User: What chemical problem does a nanobody face in binding this putative transcriptional regulator from Actinomycetes?

Advisor: The site combines helices and loops and is rich in polar and charged groups. A binder has to make up for the water it displaces from them while also fitting the nonpolar patches in between. All structures and binding effects here are computed estimates that only experiments could confirm.

User: The target sequence is: MVKPTRVTNSIRALRYTRDEMTQAELAKRIGVTRQTVIAIEQGRYSPSLELAFQIAHVLGVPLDDVFQYPGEEK

The starting nanobody is: QLQLVESGGGLVQAGGSLRLSCTASGSIRDAGWFRQGPGKEREFVAYILSPTGSTYYADSVKGRFTISRDNAKNTLYLQMNSLKSEDTAVYYCAADSWDDGYQNEVWGKGTRVTVSS

Modelled complex:
Amino acid sequence: MVKPTRVTNSIRALRYTRDEMTQAELAKRIGVTRQTVIAIEQGRYSPSLELAFQIAHVLGVPLDDVFQYPGEEK
Amino acid sequence: QLQLVESGGGLVQAGGSLRLSCTASGSIRDAGWFRQGPGKEREFVAYILSPTGSTYYADSVKGRFTISRDNAKNTLYLQMNSLKSEDTAVYYCAADSWDDGYQNEVWGKGTRVTVSS
Repeated sequence: MVKPTRVTNSIRALRYTRDEMTQAELAKRIGVTRQTVIAIEQGRYSPSLELAFQIAHVLGVPLDDVFQYPGEEK
Repeated sequence: QLQLVESGGGLVQAGGSLRLSCTASGSIRDAGWFRQGPGKEREFVAYILSPTGSTYYADSVKGRFTISRDNAKNTLYLQMNSLKSEDTAVYYCAADSWDDGYQNEVWGKGTRVTVSS
């Protein structure tokens, strides 16, 4: 059992904006299982750097819109 | 537990304007508006992302609706201009919150908007 990541993501929000793309469709486009996408969205799994860029590419937005690390500023 | 309360709904004539508010009981991150018209499925209206402030809109409302927020008040707004009869719906506020690495989605109870000719 892997500890939850502190990295947050906006994948669910962005999928709404991309014609309400399903988790299964995102998984297919980036070459992982639907369960992997679910785990990433829930913060239970940290994708590799390459996979993170693939997700941003598929969603058509900058990486910073997809993944965020809680900073000490703000 | 995070709670969202919408307000500002009502009856308005076509061509008019209305501003919806959604007040959160705590901090929210990504947040947006959805709507459900009579006999229709709920549909996406607008979203604003937390750290970047990037905004996204459904094609049917682009140029007419503006999403914004006031972080000091934990409040999300939807300014609706040039309203049409097809905008008649119950409008729902939804927000993501992150609690110790886990994402949760919270919904309000909705506020009714009726656009008359």

Numbering is sequential along each chain, with no antibody scheme. How does the nanobody sit?

Advisor: Binder F34, F44 and Y47 lie against a helix bearing target A13, Y16 and T17. Binder D96 and E105 form salt bridges with target R12, while binder R29, W98, Y102 and Q103 meet the target's loops.

User: What does W98→R do to the binder?

Advisor: It is predicted to strengthen binding greatly, and this candidate becomes the running best. The tryptophan, in the binder's third binding loop, rests against target T8, N9, Q42 and G43. Arginine keeps T8 and hydrogen-bonds to the target's T5 backbone. Elsewhere, binder Y47 gains target Y16, while binder L49 and T52 lose target D65. A flexible, polar side chain may suit these polar loops better than a bulky ring.

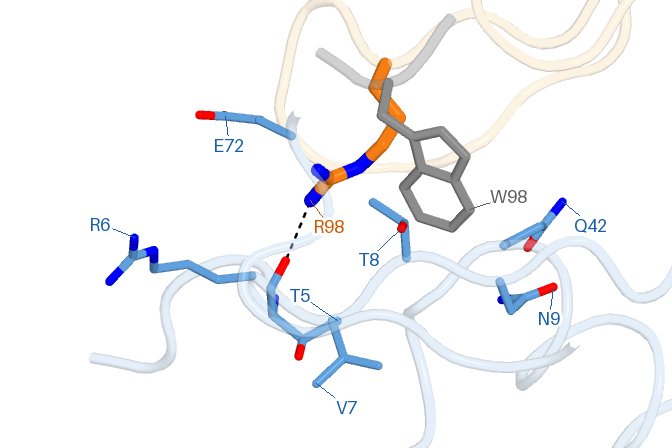
W98→R is shown near target T5, T8, N9 and Q42, with the old side chain gray, the new one orange and target residues blue. Dashes in these pictures mark polar contacts in a single prediction; the text follows the consensus of the predictions, so the two can differ.

User: With R98 in place, what about P51→S?

Advisor: This candidate ranks higher, so S51 is carried forward. Both residues touch target Q68 from the second binding loop. Binder Q103 gains a hydrogen bond to target N9, and binder L49 loses contact with target S10. Removing proline's backbone constraint may let the interface settle differently.

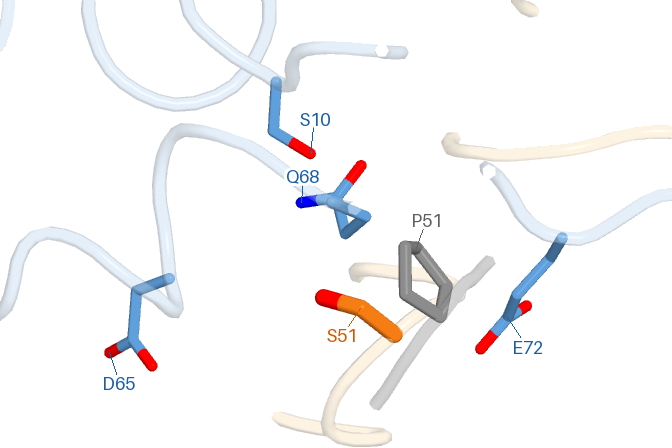
P51→S is shown with target S10, D65 and Q68.

User: How does R98→L compare?

Advisor: Predicted binding is about the same, and R98 stays. Leucine gives up arginine's contacts with target T5 and T8 and forms no lasting ones of its own. That suggests the earlier gain owes more to removing tryptophan than to arginine's hydrogen bond.

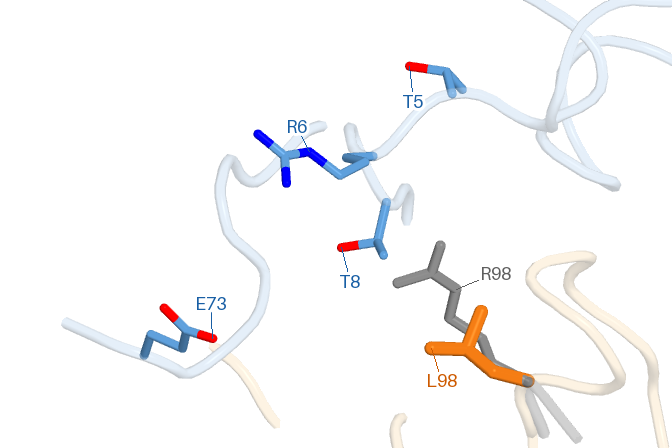
R98→L is shown with target T5, R6 and T8.

User: What happens with G101→M?

Advisor: The candidate is expected to be a weaker binder than the running best. Glycine, in the third loop, only grazes target P4, whereas methionine rests against it. The added nonpolar contact apparently fails to repay some cost, perhaps in loop shape.

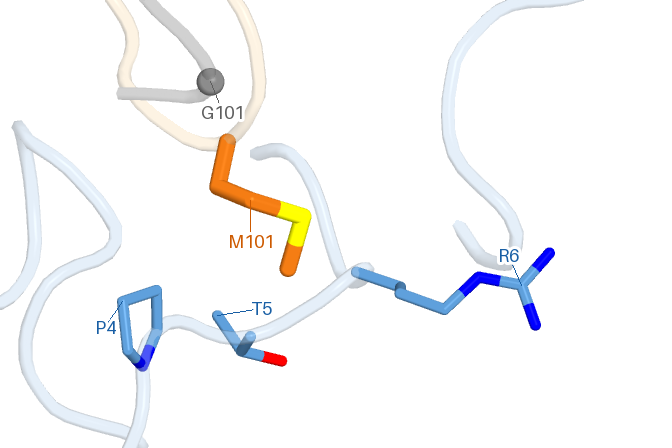
G101→M is shown with target P4, T5 and R6.

User: And G101→Y?

Advisor: It also ranks lower, so G101 remains. Tyrosine likewise makes fuller contact with target P4. Since a flexible chain and an aromatic ring both lose, the loop may need the backbone freedom or small size of glycine.

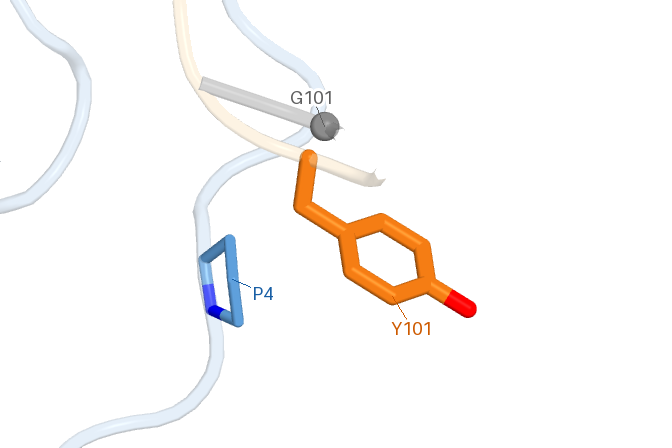
G101→Y is shown beside target P4.

User: What is the effect of S51→Y?

Advisor: The mutation is predicted to weaken binding, and serine stays. Both side chains lie against target Q68, so the contacts do not explain the difference. Serine's advantage over proline and tyrosine alike suggests a preference for a small, unconstrained residue.

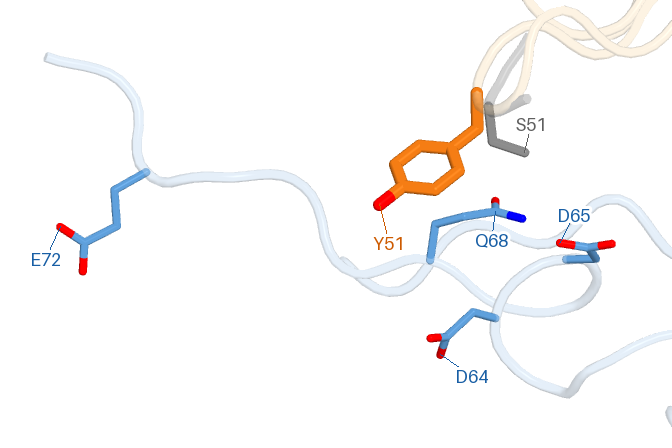
S51→Y is shown with target D64, D65 and Q68.

User: How does N104→I fare?

Advisor: It ranks about level with the running best and is not kept. This third-loop asparagine only brushes target R12 and Q42, and isoleucine brushes R12 alone. Binder R98 also loses its hydrogen bond to the target's T5 backbone, another sign that this bond contributes little.

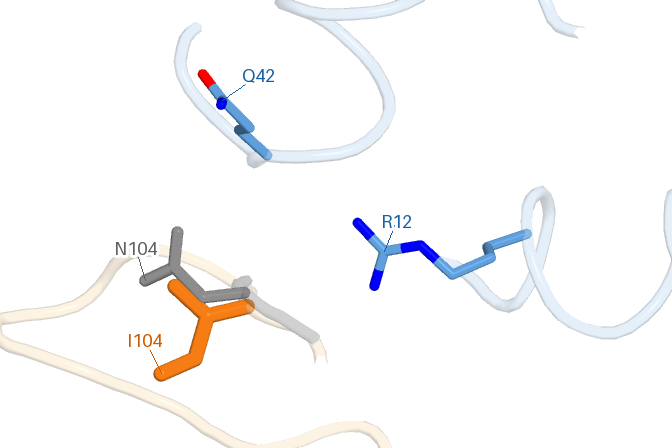
N104→I is shown with target R12 and Q42.

User: What about Y102→L, in the same loop?

Advisor: By the model, it is about as likely to bind, and Y102 stays. Tyrosine lies against target P4 and R44 and hydrogen-bonds to the target's V2 backbone. Leucine loses that bond but keeps both other contacts, so covering the proline ring and arginine side chain may be what matters.

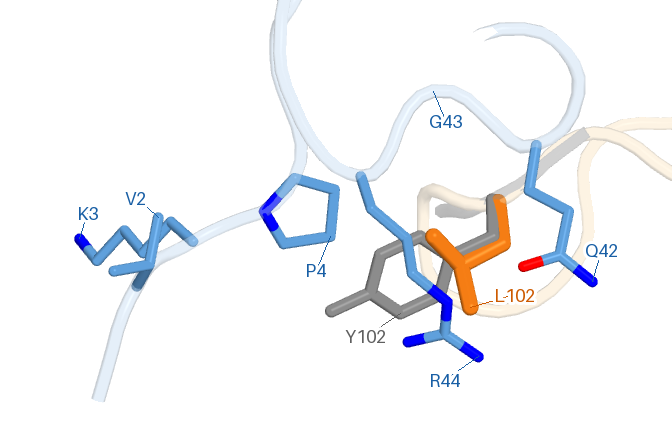
Y102→L is shown with target V2, P4 and R44.

User: And Y102→N?

Advisor: This candidate is predicted to bind more weakly and is set aside. Asparagine loses target V2 and P4 and only skims target Q42 and R44. It is close to leucine in shape but polar, which points to a need for nonpolar surface here.

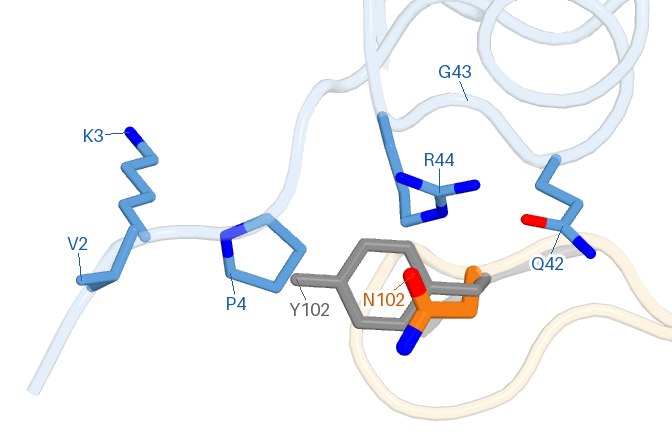
Y102→N is shown with target P4, Q42 and R44.

User: What does S27→N do in the first binding loop?

Advisor: It leaves predicted binding essentially unchanged, and S27 stays. Serine has a glancing contact with target K74, and asparagine has no persistent partner. The position seems too peripheral for this polar swap to matter.

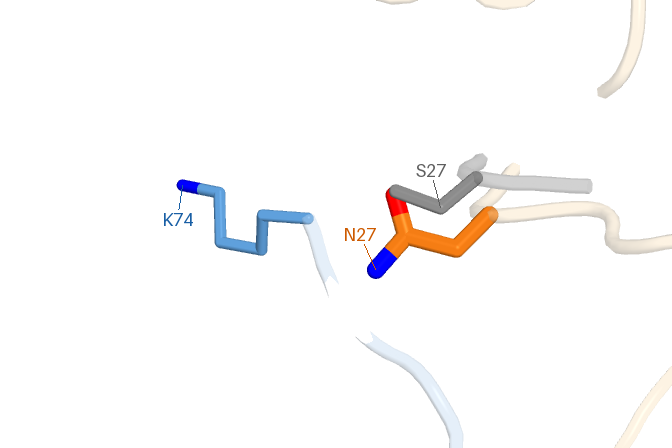
S27→N is shown near target K74.

User: How does Y102→I compare?

Advisor: It ranks about the same, so the running best keeps tyrosine. Like leucine, isoleucine holds on to target P4 and R44 without the bond to target V2. Nonpolar bulk appears sufficient, whether aromatic or branched.

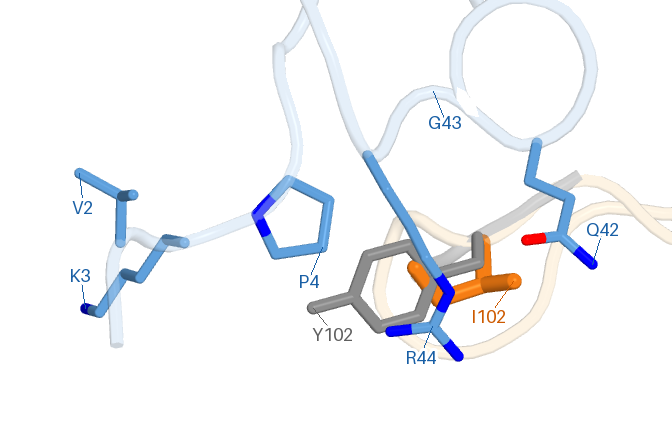
Y102→I is shown with target V2, P4 and R44.

User: What happens next door with Q103→K?

Advisor: The candidate is far less likely to bind, by the model, and is dropped. Glutamine nestles against target T8 and Q42, hydrogen-bonds to both the side chain and backbone of target N9, and pairs backbone to backbone with Q42. Lysine only touches N9 and bonds to its backbone. Binder R98 also loses target T5 and T8.

New contacts from binder L49 and T52 to target D65, and a hydrogen bond from binder S51 to target Q68, do not compensate. Glutamine's amide both donates and accepts hydrogen bonds, whereas lysine's charged tip only donates, which may explain the poorer fit.

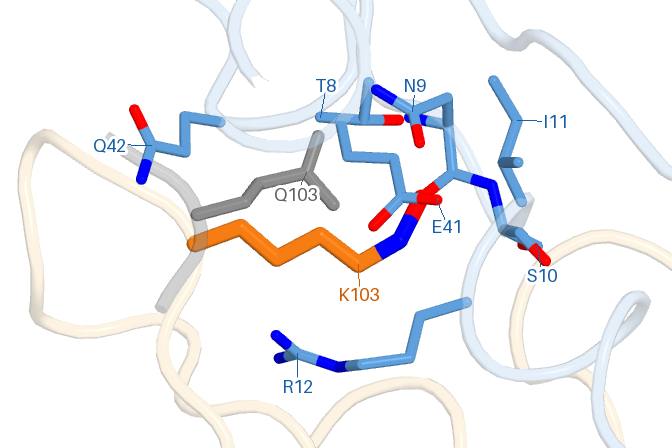
Q103→K is shown with target T8, N9, R12 and Q42.

User: What about Y47→I in the framework?

Advisor: Binding is expected to be similar, and Y47 stays. Either residue lies against A13 and Y16 on the target helix, so the aromatic ring seems dispensable. Binder D30 and Y56 pick up contacts with target S10 and L14, respectively, without evident benefit.

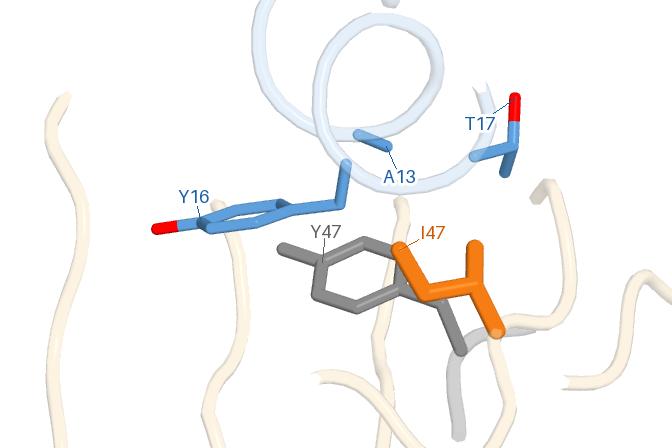
Y47→I is shown with target A13, Y16 and T17.

User: What does S97→Y do?

Advisor: It is predicted to bind more tightly and becomes the running best, with R98 and S51 retained. Neither serine nor tyrosine keeps in contact with the target, and binder R98 loses its bond to target T5, so the contacts do not account for the gain. Tyrosine might help shape the third loop, but that is conjecture.

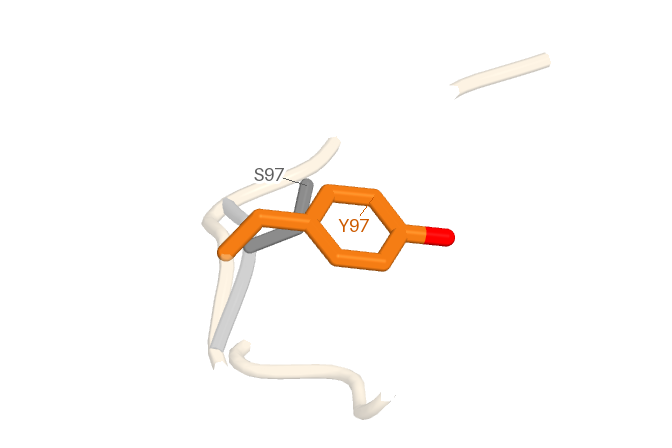
S97→Y is shown with no target residue close enough to be drawn.

User: On that background, how does Q103→S fare?

Advisor: A weaker binder is expected, so Q103 stays. Serine preserves the contact and backbone hydrogen bond with target Q42 but loses target T8 and N9. Binder R29 also loses its hydrogen bond to target T8, while binder Y102 gains target G43. Serine is probably too short to bridge the target segments that glutamine joins.

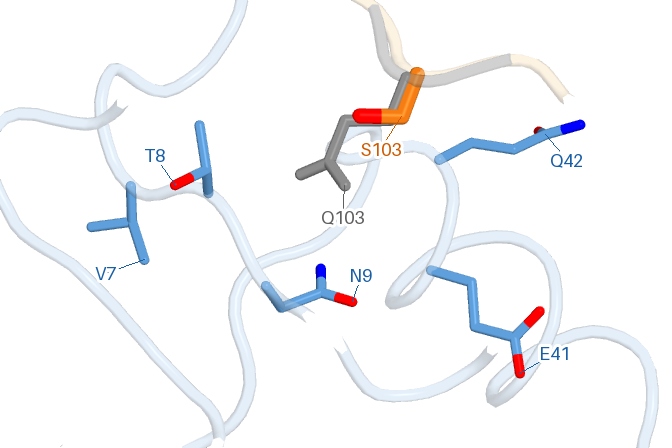
Q103→S is shown with target T8, N9 and Q42.

User: What if R98→W restores the starting residue?

Advisor: The candidate ranks far lower, and arginine stays. Both residues touch target T8, and tryptophan adds target E72. However, binder Q103 loses its contact with target T8 and its hydrogen bond to the target's N9 side chain, gaining one to the target's E41 backbone. The large ring may disturb that glutamine's placement, which would fit with the smaller leucine being tolerated.

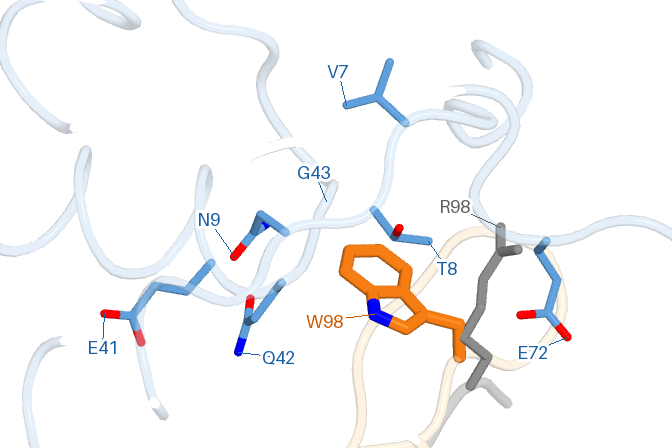
R98→W is shown with target T8, N9, E41 and E72.

User: How does Y102→L behave with Y97 present?

Advisor: Again there is little predicted change, and Y102 stays. Both residues cover target P4 and R44, and here tyrosine has no bond to target V2 to lose. This supports a mainly nonpolar role for the position.

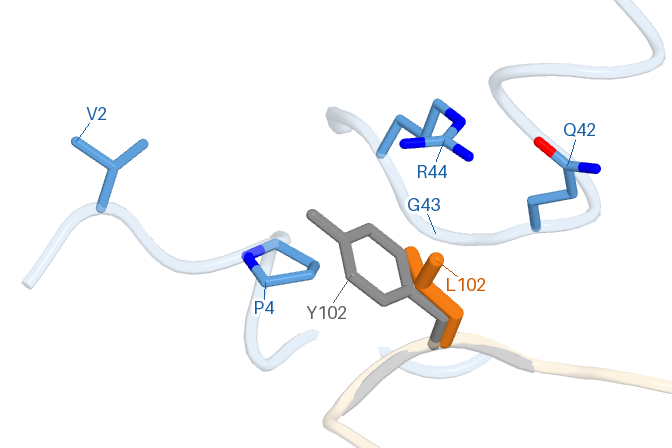
Y102→L is shown with target P4, G43 and R44.

User: What about R29→V in the first loop?

Advisor: This mutation is predicted to weaken binding sharply and is not kept. Arginine lies along target T8 and hydrogen-bonds to target T8, Q68 and the N9 backbone. Valine holds none of these, and binder Q103 loses its bond to the target's N9 side chain. Arginine's reach and hydrogen-bond donors probably tie this region together in a way a short, nonpolar residue cannot.

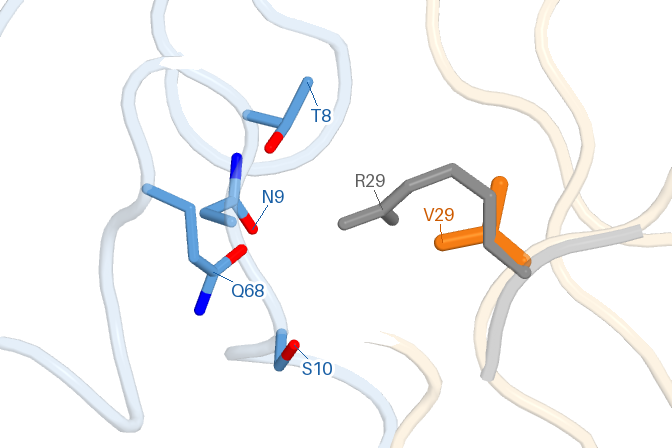
R29→V is shown with target T8, N9, S10 and Q68.

User: Which candidate is best overall?

Advisor: The one carrying W98→R + P51→S + S97→Y. It is predicted to bind far more tightly than the start, with moderate confidence in its modelled interface.

Its sequence is: QLQLVESGGGLVQAGGSLRLSCTASGSIRDAGWFRQGPGKEREFVAYILSSTGSTYYADSVKGRFTISRDNAKNTLYLQMNSLKSEDTAVYYCAADYRDDGYQNEVWGKGTRVTVSS

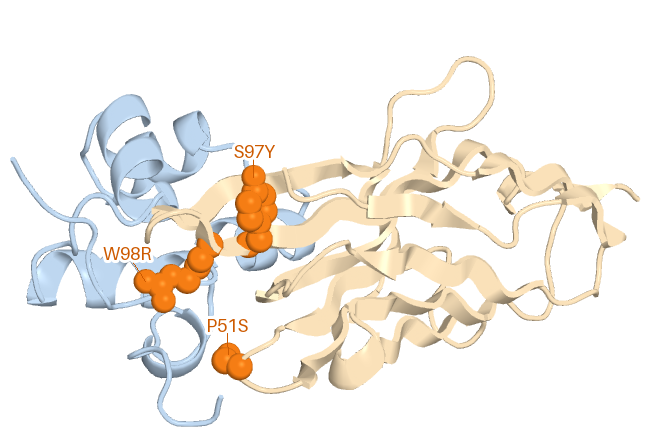
The whole final complex is shown with the target pale blue, the binder pale orange and the side chains from W98→R + P51→S + S97→Y as orange spheres.

User: What does this target want from a binder?

Advisor: The predictions favor hydrogen bonding around target T8 and N9, supplied by arginine at binder position 29 and glutamine at 103. They also favor nonpolar bulk at binder 102 against target P4 and R44, where tyrosine, leucine and isoleucine all serve. On the target helix, binder 47 takes tyrosine or isoleucine. Binder F34 and F44 cover target Y16, and binder D96 and E105 pair with target R12, though no mutation tests those roles.

Elsewhere in the binder, the predictions favor serine at 51, tyrosine at 97, glycine at 101, and arginine or leucine at 98. They argue most strongly against tryptophan at 98, valine at 29 and lysine at 103, and also against serine at 103, asparagine at 102, proline or tyrosine at 51, and large side chains at 101, even though these touch more of the target than glycine does.